User: My target is a SnoaL-like domain protein from Erythrobacteraceae: MSIDQFAKDFTAAVREDRADDYTAMWADDIVSCEPGEGPMSRCEGREQLQQKHDWWNANAEVHSFECAGPYVVGDQFAVNYSMDVTMDGERNEFHETAIYTVRDGKIAEERFFYPTGE

My starting design is a 68-residue minibinder: ISASAKIIFVVVVDPKTGIVLTQPGPDVPDDVDPDALVIVIYIEGGRLSAEVVTKAEFEEIKARIEAQ

How does it sit on the target?

Reply: The structures and binding effects discussed here are all computed, not measured. The binder lays its four strands across the target's sheet. On strand 1, I8 and F9 meet target Y71, V11 meets target H95, and V13 reaches the target's loop at P115. Strand 2 covers target E93 and H95, while strand 3 touches target P115, T97 and V73. On strand 4, L48 nestles among target V73, Q76, F77, A78 and I99, with a backbone hydrogen bond to Q76.

User: Binder F9 touches target Y71 and N80, and binder A50 touches target I99 and F113. What's the likely effect of F9V with A50I?

Reply: Likely a loss in binding, so the start remains the incumbent, the best design so far. The mutant has no reliable predicted placement, and neither edit can be blamed separately.

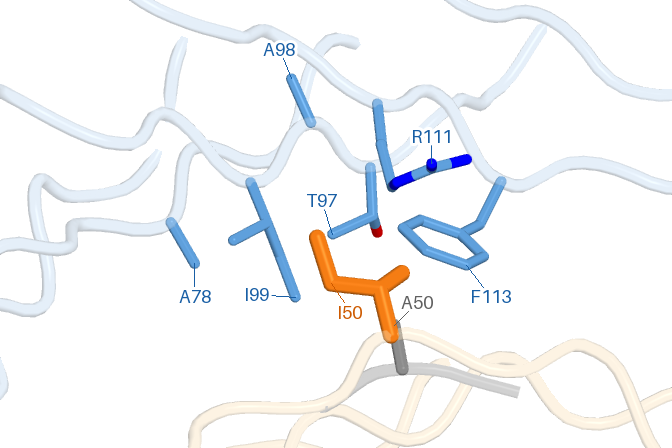
A50I laid onto the earlier design's pose, with the old side chain gray, the new one orange, and target residues including I99 and F113 blue. Each close-up shows one of several predicted models, with close polar atoms joined by dashes; the text follows the consensus of the predictions, so the two can differ.

User: Suppose I43A were introduced on strand 3, where the isoleucine rests against target V73. What would happen to binding?

Reply: It is predicted to improve, so I43A is kept. Alanine still touches V73. Binder P24 gains target N80, while binder L37 loses target P115 and binder V52 loses target F113 and Y114. Perhaps the smaller side chain lets the sheets settle differently.

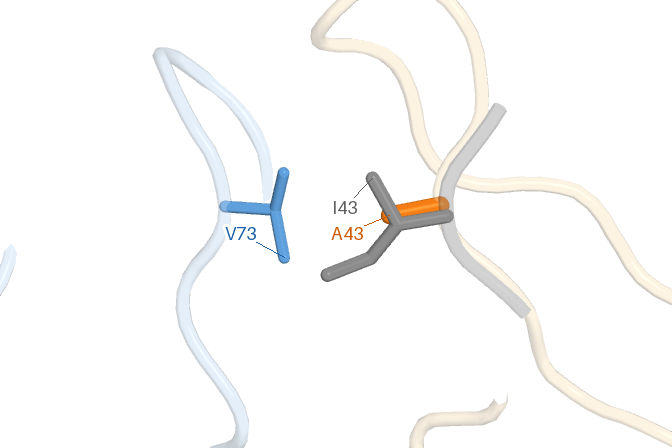
I43A beside target V73.

User: Binder A50, on strand 4, now leans on target F113. What happens to binding in the A50F mutant?

Reply: It is predicted to stay about where it is, and the incumbent stands. Phenylalanine also meets F113, but its ring finds no new partner.

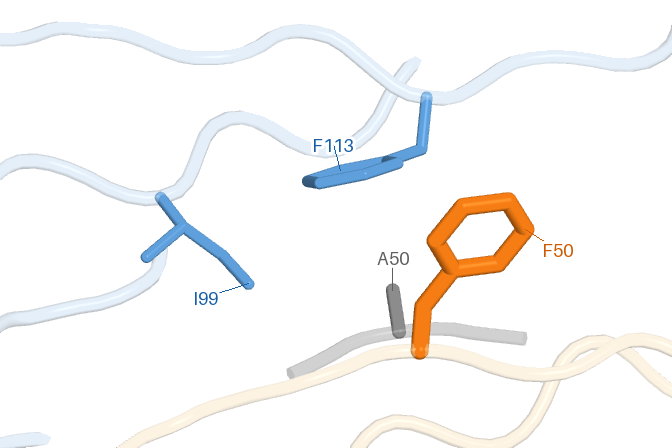
A50F with target I99 and F113.

User: Binder L37, on strand 3, currently lacks a consistent target contact. Quick sanity check on L37V: gain, loss, or wash?

Reply: A predicted wash, so leucine stays. Valine does touch target P115, but that contact apparently adds little.

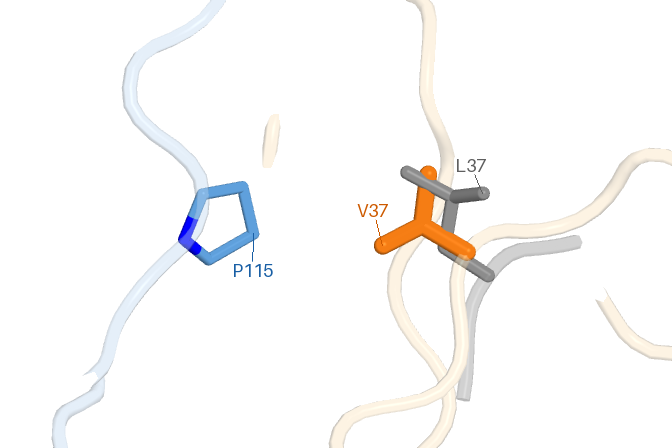
L37V near target P115.

User: Binder F9 lies against target Y71, N80 and T97, and binder R47 against target Q76. Is F9I with R47K something I'd regret ordering, binding-wise?

Reply: Probably; predicted binding gets worse, and both edits are dropped. No dependable bound arrangement emerges, so contacts cannot say whether the branched isoleucine, the lysine or both are responsible.

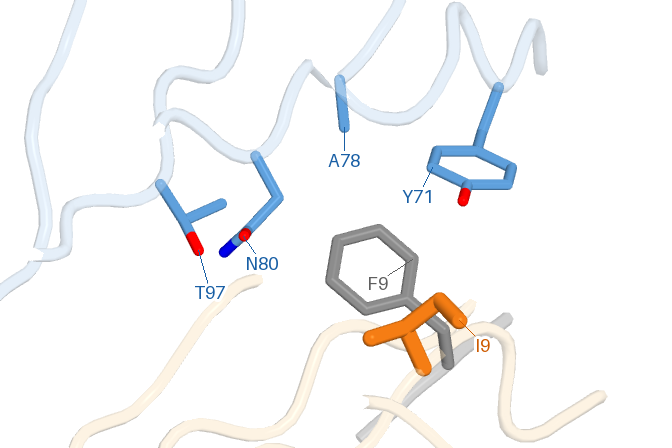
F9I among target Y71, A78, N80 and T97.

User: F9A alone removes that ring from target Y71, N80 and T97. Would you classify it as affinity-enhancing, affinity-reducing, or neutral?

Reply: Affinity-enhancing, by prediction, and F9A joins the incumbent. Alanine keeps the Y71 contact and the binder shifts: its V11, V13 and L37 gain target N80, H95 and P115 respectively, while its V13 leaves P115 and its P24 leaves N80. The ring may have been holding the binder out of a better fit.

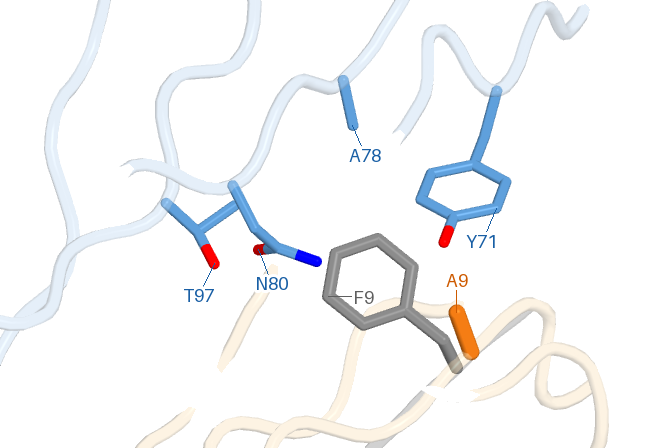
F9A with target Y71, A78, N80 and T97.

User: Binder I8 touches target Y71, and binder L37 touches target P115. What's the likely effect of I8Y with L37Q?

Reply: A loss in computed binding, so neither is kept. The tyrosine meets target V73 instead of Y71, while glutamine stays against P115. Giving up Y71 could be costly, as could setting a polar amide against proline, but this mutant cannot separate them.

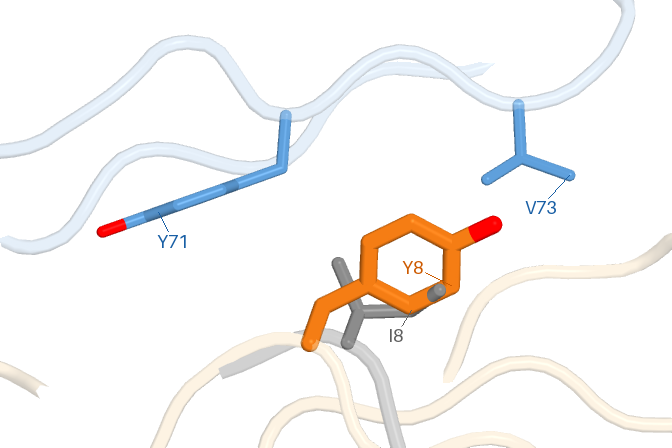
I8Y near target Y71 and V73.

User: Suppose A50I were introduced alone, replacing the methyl group that faces target F113. What would happen?

Reply: Binding would be expected to weaken sharply, so alanine stays. The mutant cannot be placed with confidence. Isoleucine branches right beside the backbone, which may be hard to accommodate between close-lying sheets.

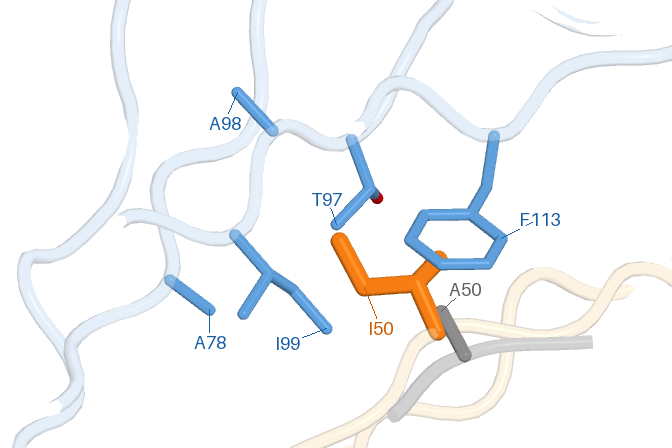
A50I laid onto the earlier design's pose, near target T97, I99 and F113.

User: Binder V20, on strand 2, contacts target H95, and binder I39, on strand 3, contacts target E96. What happens to binding with V20Q and I39K?

Reply: It goes down a long way in the prediction, and the incumbent holds. Glutamine keeps H95 and hydrogen-bonds to target N80, while lysine hydrogen-bonds to target T97. However, binder A9, V11 and V13 lose target Y71, N80 and H95 respectively. The new bonds probably fail to repay the lost packing and the cost of stripping water from polar groups.

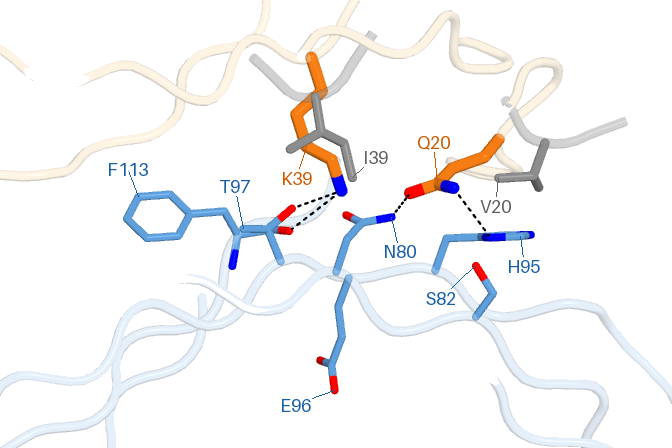
I39K and V20Q with target N80, H95, E96 and T97.

User: Binder A9 touches target Y71, and binder R47 touches target Q76. A9Y with R47Q: gain, loss, or wash?

Reply: A large predicted loss, so both are discarded. Tyrosine contacts target Y71 and N80 and hydrogen-bonds to target T97, while glutamine only grazes target V73 and Q76. Binder V13 returns to target P115, and binder P24 replaces V11 against target N80. This resembles the arrangement before F9A, suggesting that a ring undoes that shift, though losing the arginine may also matter.

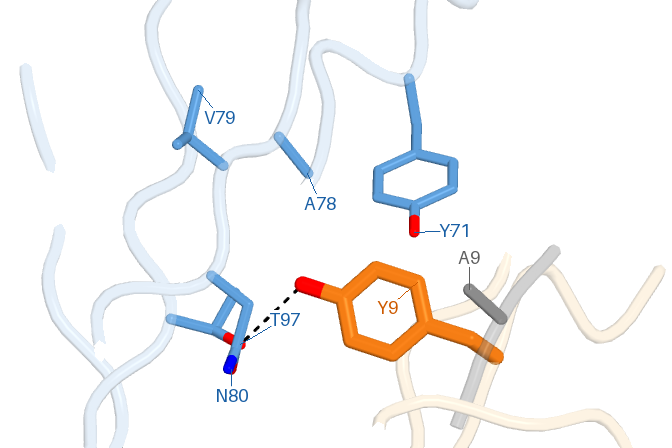
A9Y among target Y71, N80 and T97.

User: Binder A50 still faces target F113. Would I regret ordering A50F on the present incumbent?

Reply: Probably; modelled binding gets much worse, so it is not adopted. No convincing pose is found. The same edit is neutral while the binder has F9, so the shift accompanying F9A may use up the room at position 50. Tolerance in one background need not carry into another.

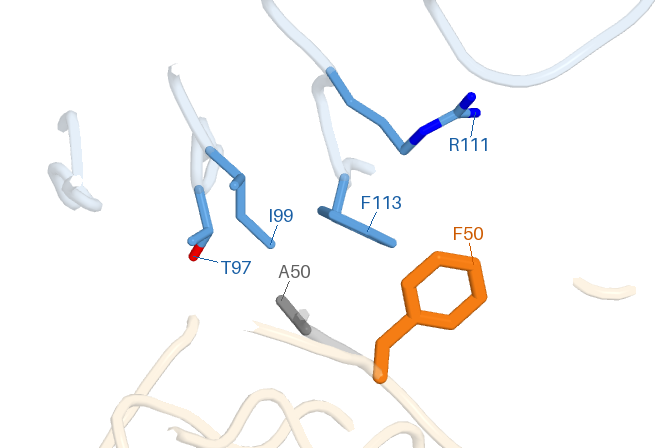
A50F with target T97, I99, R111 and F113.

User: Binder T22, on strand 2, touches target A68. How would you classify T22I combined with A50M, at the position facing target F113?

Reply: As strongly affinity-reducing in the prediction, leaving the incumbent unchanged. There is no trustworthy pose to inspect. Crowding by methionine would fit the other enlargements of A50 in this background, but T22I could contribute.

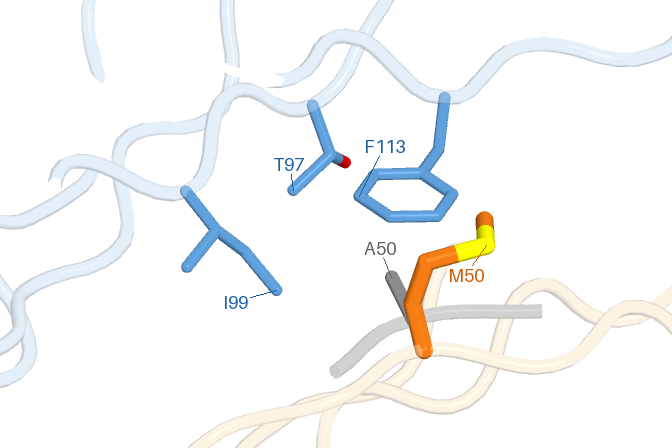
A50M near target T97, I99 and F113.

User: Binder I8 rests against target Y71. What's the likely effect of I8F?

Reply: A large loss in predicted binding, so isoleucine stays. Phenylalanine keeps Y71 and adds target V73, while binder I39 loses target E96. An aromatic ring here may disturb the fit elsewhere, although the contacts don't explain so large a drop.

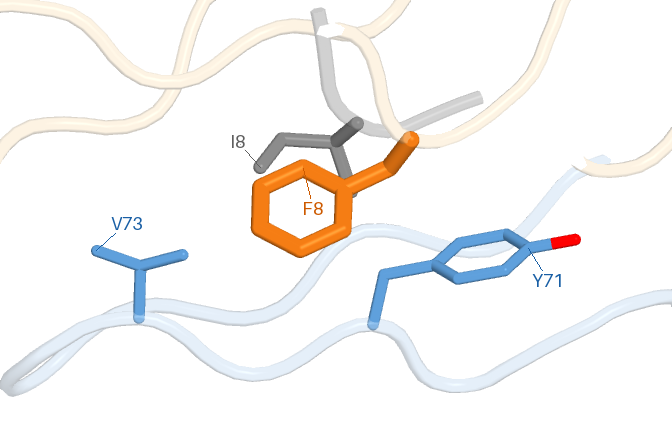
I8F beside target Y71 and V73.

User: Suppose V13I were introduced on strand 1, where the valine touches target H95. What would happen to binding?

Reply: It is expected to improve, and V13I is carried forward. Isoleucine holds H95 and also reaches target P115. The extra carbon seems to let it bridge the target's strand and loop.

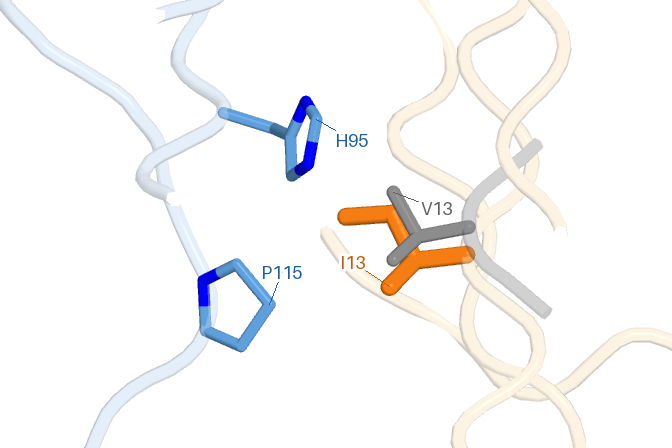
V13I with target H95 and P115.

User: A50G removes the binder's methyl group next to target F113. What happens to binding in that mutant?

Reply: It is predicted to go down, so A50 remains. Glycine only brushes target I99 and F113. Alanine's methyl probably supplies useful packing, and glycine may also loosen the strand.

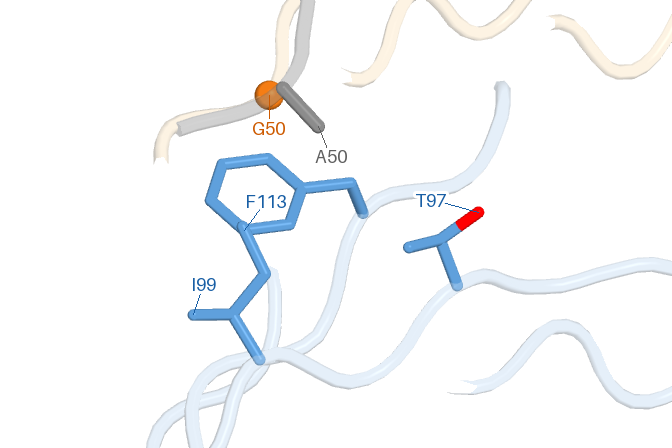
A50G near target T97, I99 and F113.

User: Binder I41, on strand 3, contacts target T97, while binder S49, on strand 4, skims target I99 and F113. I41L with S49G: gain, loss, or wash?

Reply: A predicted gain, and both enter the incumbent. Leucine trades T97 for target Y71, A78 and I99, glycine lightly touches I99, and binder I39 gains target Y114. Leucine branches farther from the backbone and may suit that hydrophobic patch better, but neither edit is tested alone.

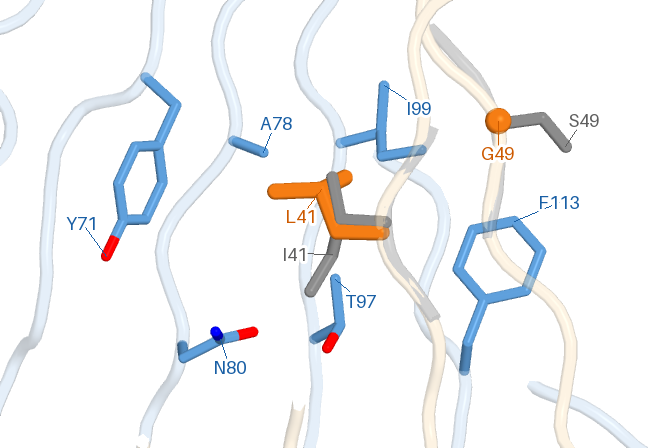
I41L and S49G among target Y71, A78, T97, I99 and F113.

User: Binder V11 touches target N80, and binder V20 touches target H95. Is V11T with V20Y something I'd regret ordering?

Reply: No, predicted binding improves, and both are kept. Threonine now meets H95, tyrosine spans target E93 and H95, and binder T22 gains a hydrogen bond to N80. Side chains that combine packing surface with a hydroxyl may suit this polar region, though the credit belongs to the pair.

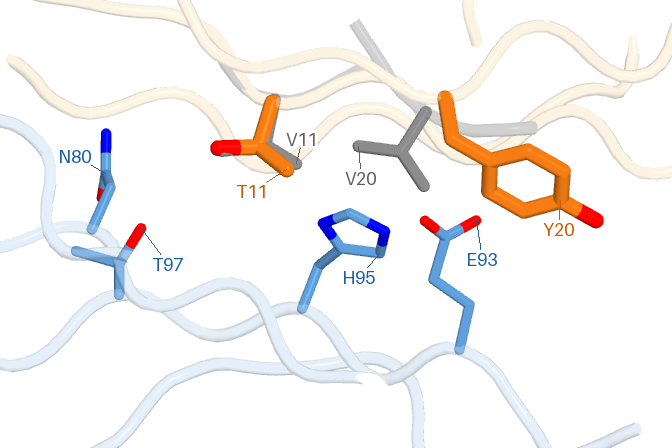
V11T and V20Y with target N80, E93, H95 and T97.

User: Which design comes out best overall?

Reply: The one carrying F9A, V11T, V13I, V20Y, I41L, I43A and S49G. It is predicted to bind far better than the start, with a confidently modelled interface. Its sequence is: ISASAKIIAVTVIDPKTGIYLTQPGPDVPDDVDPDALVIVLYAEGGRLGAEVVTKAEFEEIKARIEAQ

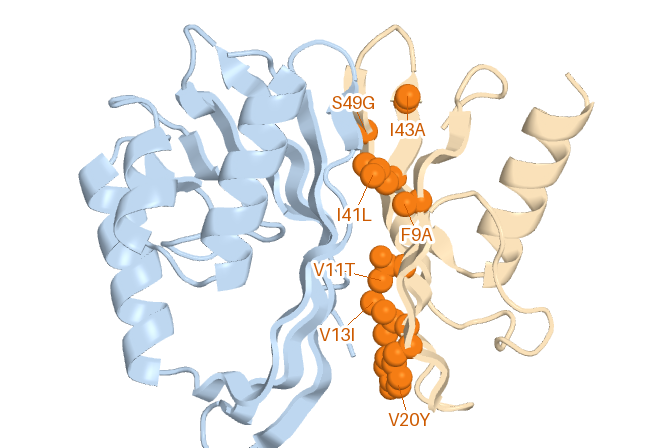
The whole final complex, with the target pale blue, the binder pale orange, and side chains that differ from the start as orange spheres.

User: So what does this target want from a binder?

Reply: The predictions favor a close-fitting sheet with a mostly aliphatic face. Binder L41 and L48 cover the patch around target A78 and I99, and L48 hydrogen-bonds through the backbone to target Q76. Beside it, binder R47 forms a salt bridge with target D75. Binder I8 holds target Y71, while binder I13, L37, I39 and V52 gather around the target's loop at P115. Over the more polar target N80, E93 and H95, the favored design places hydroxyl-bearing T11, Y20 and T22.

The predictions also favor alanine at binder positions 9, 43 and 50. Once position 9 is small, position 50 appears especially particular: glycine does worse, and the larger residues tried do far worse. That argues for avoiding bulk there, along with aromatic rings at binder position 8 and combinations that gain hydrogen bonds at the expense of existing packing.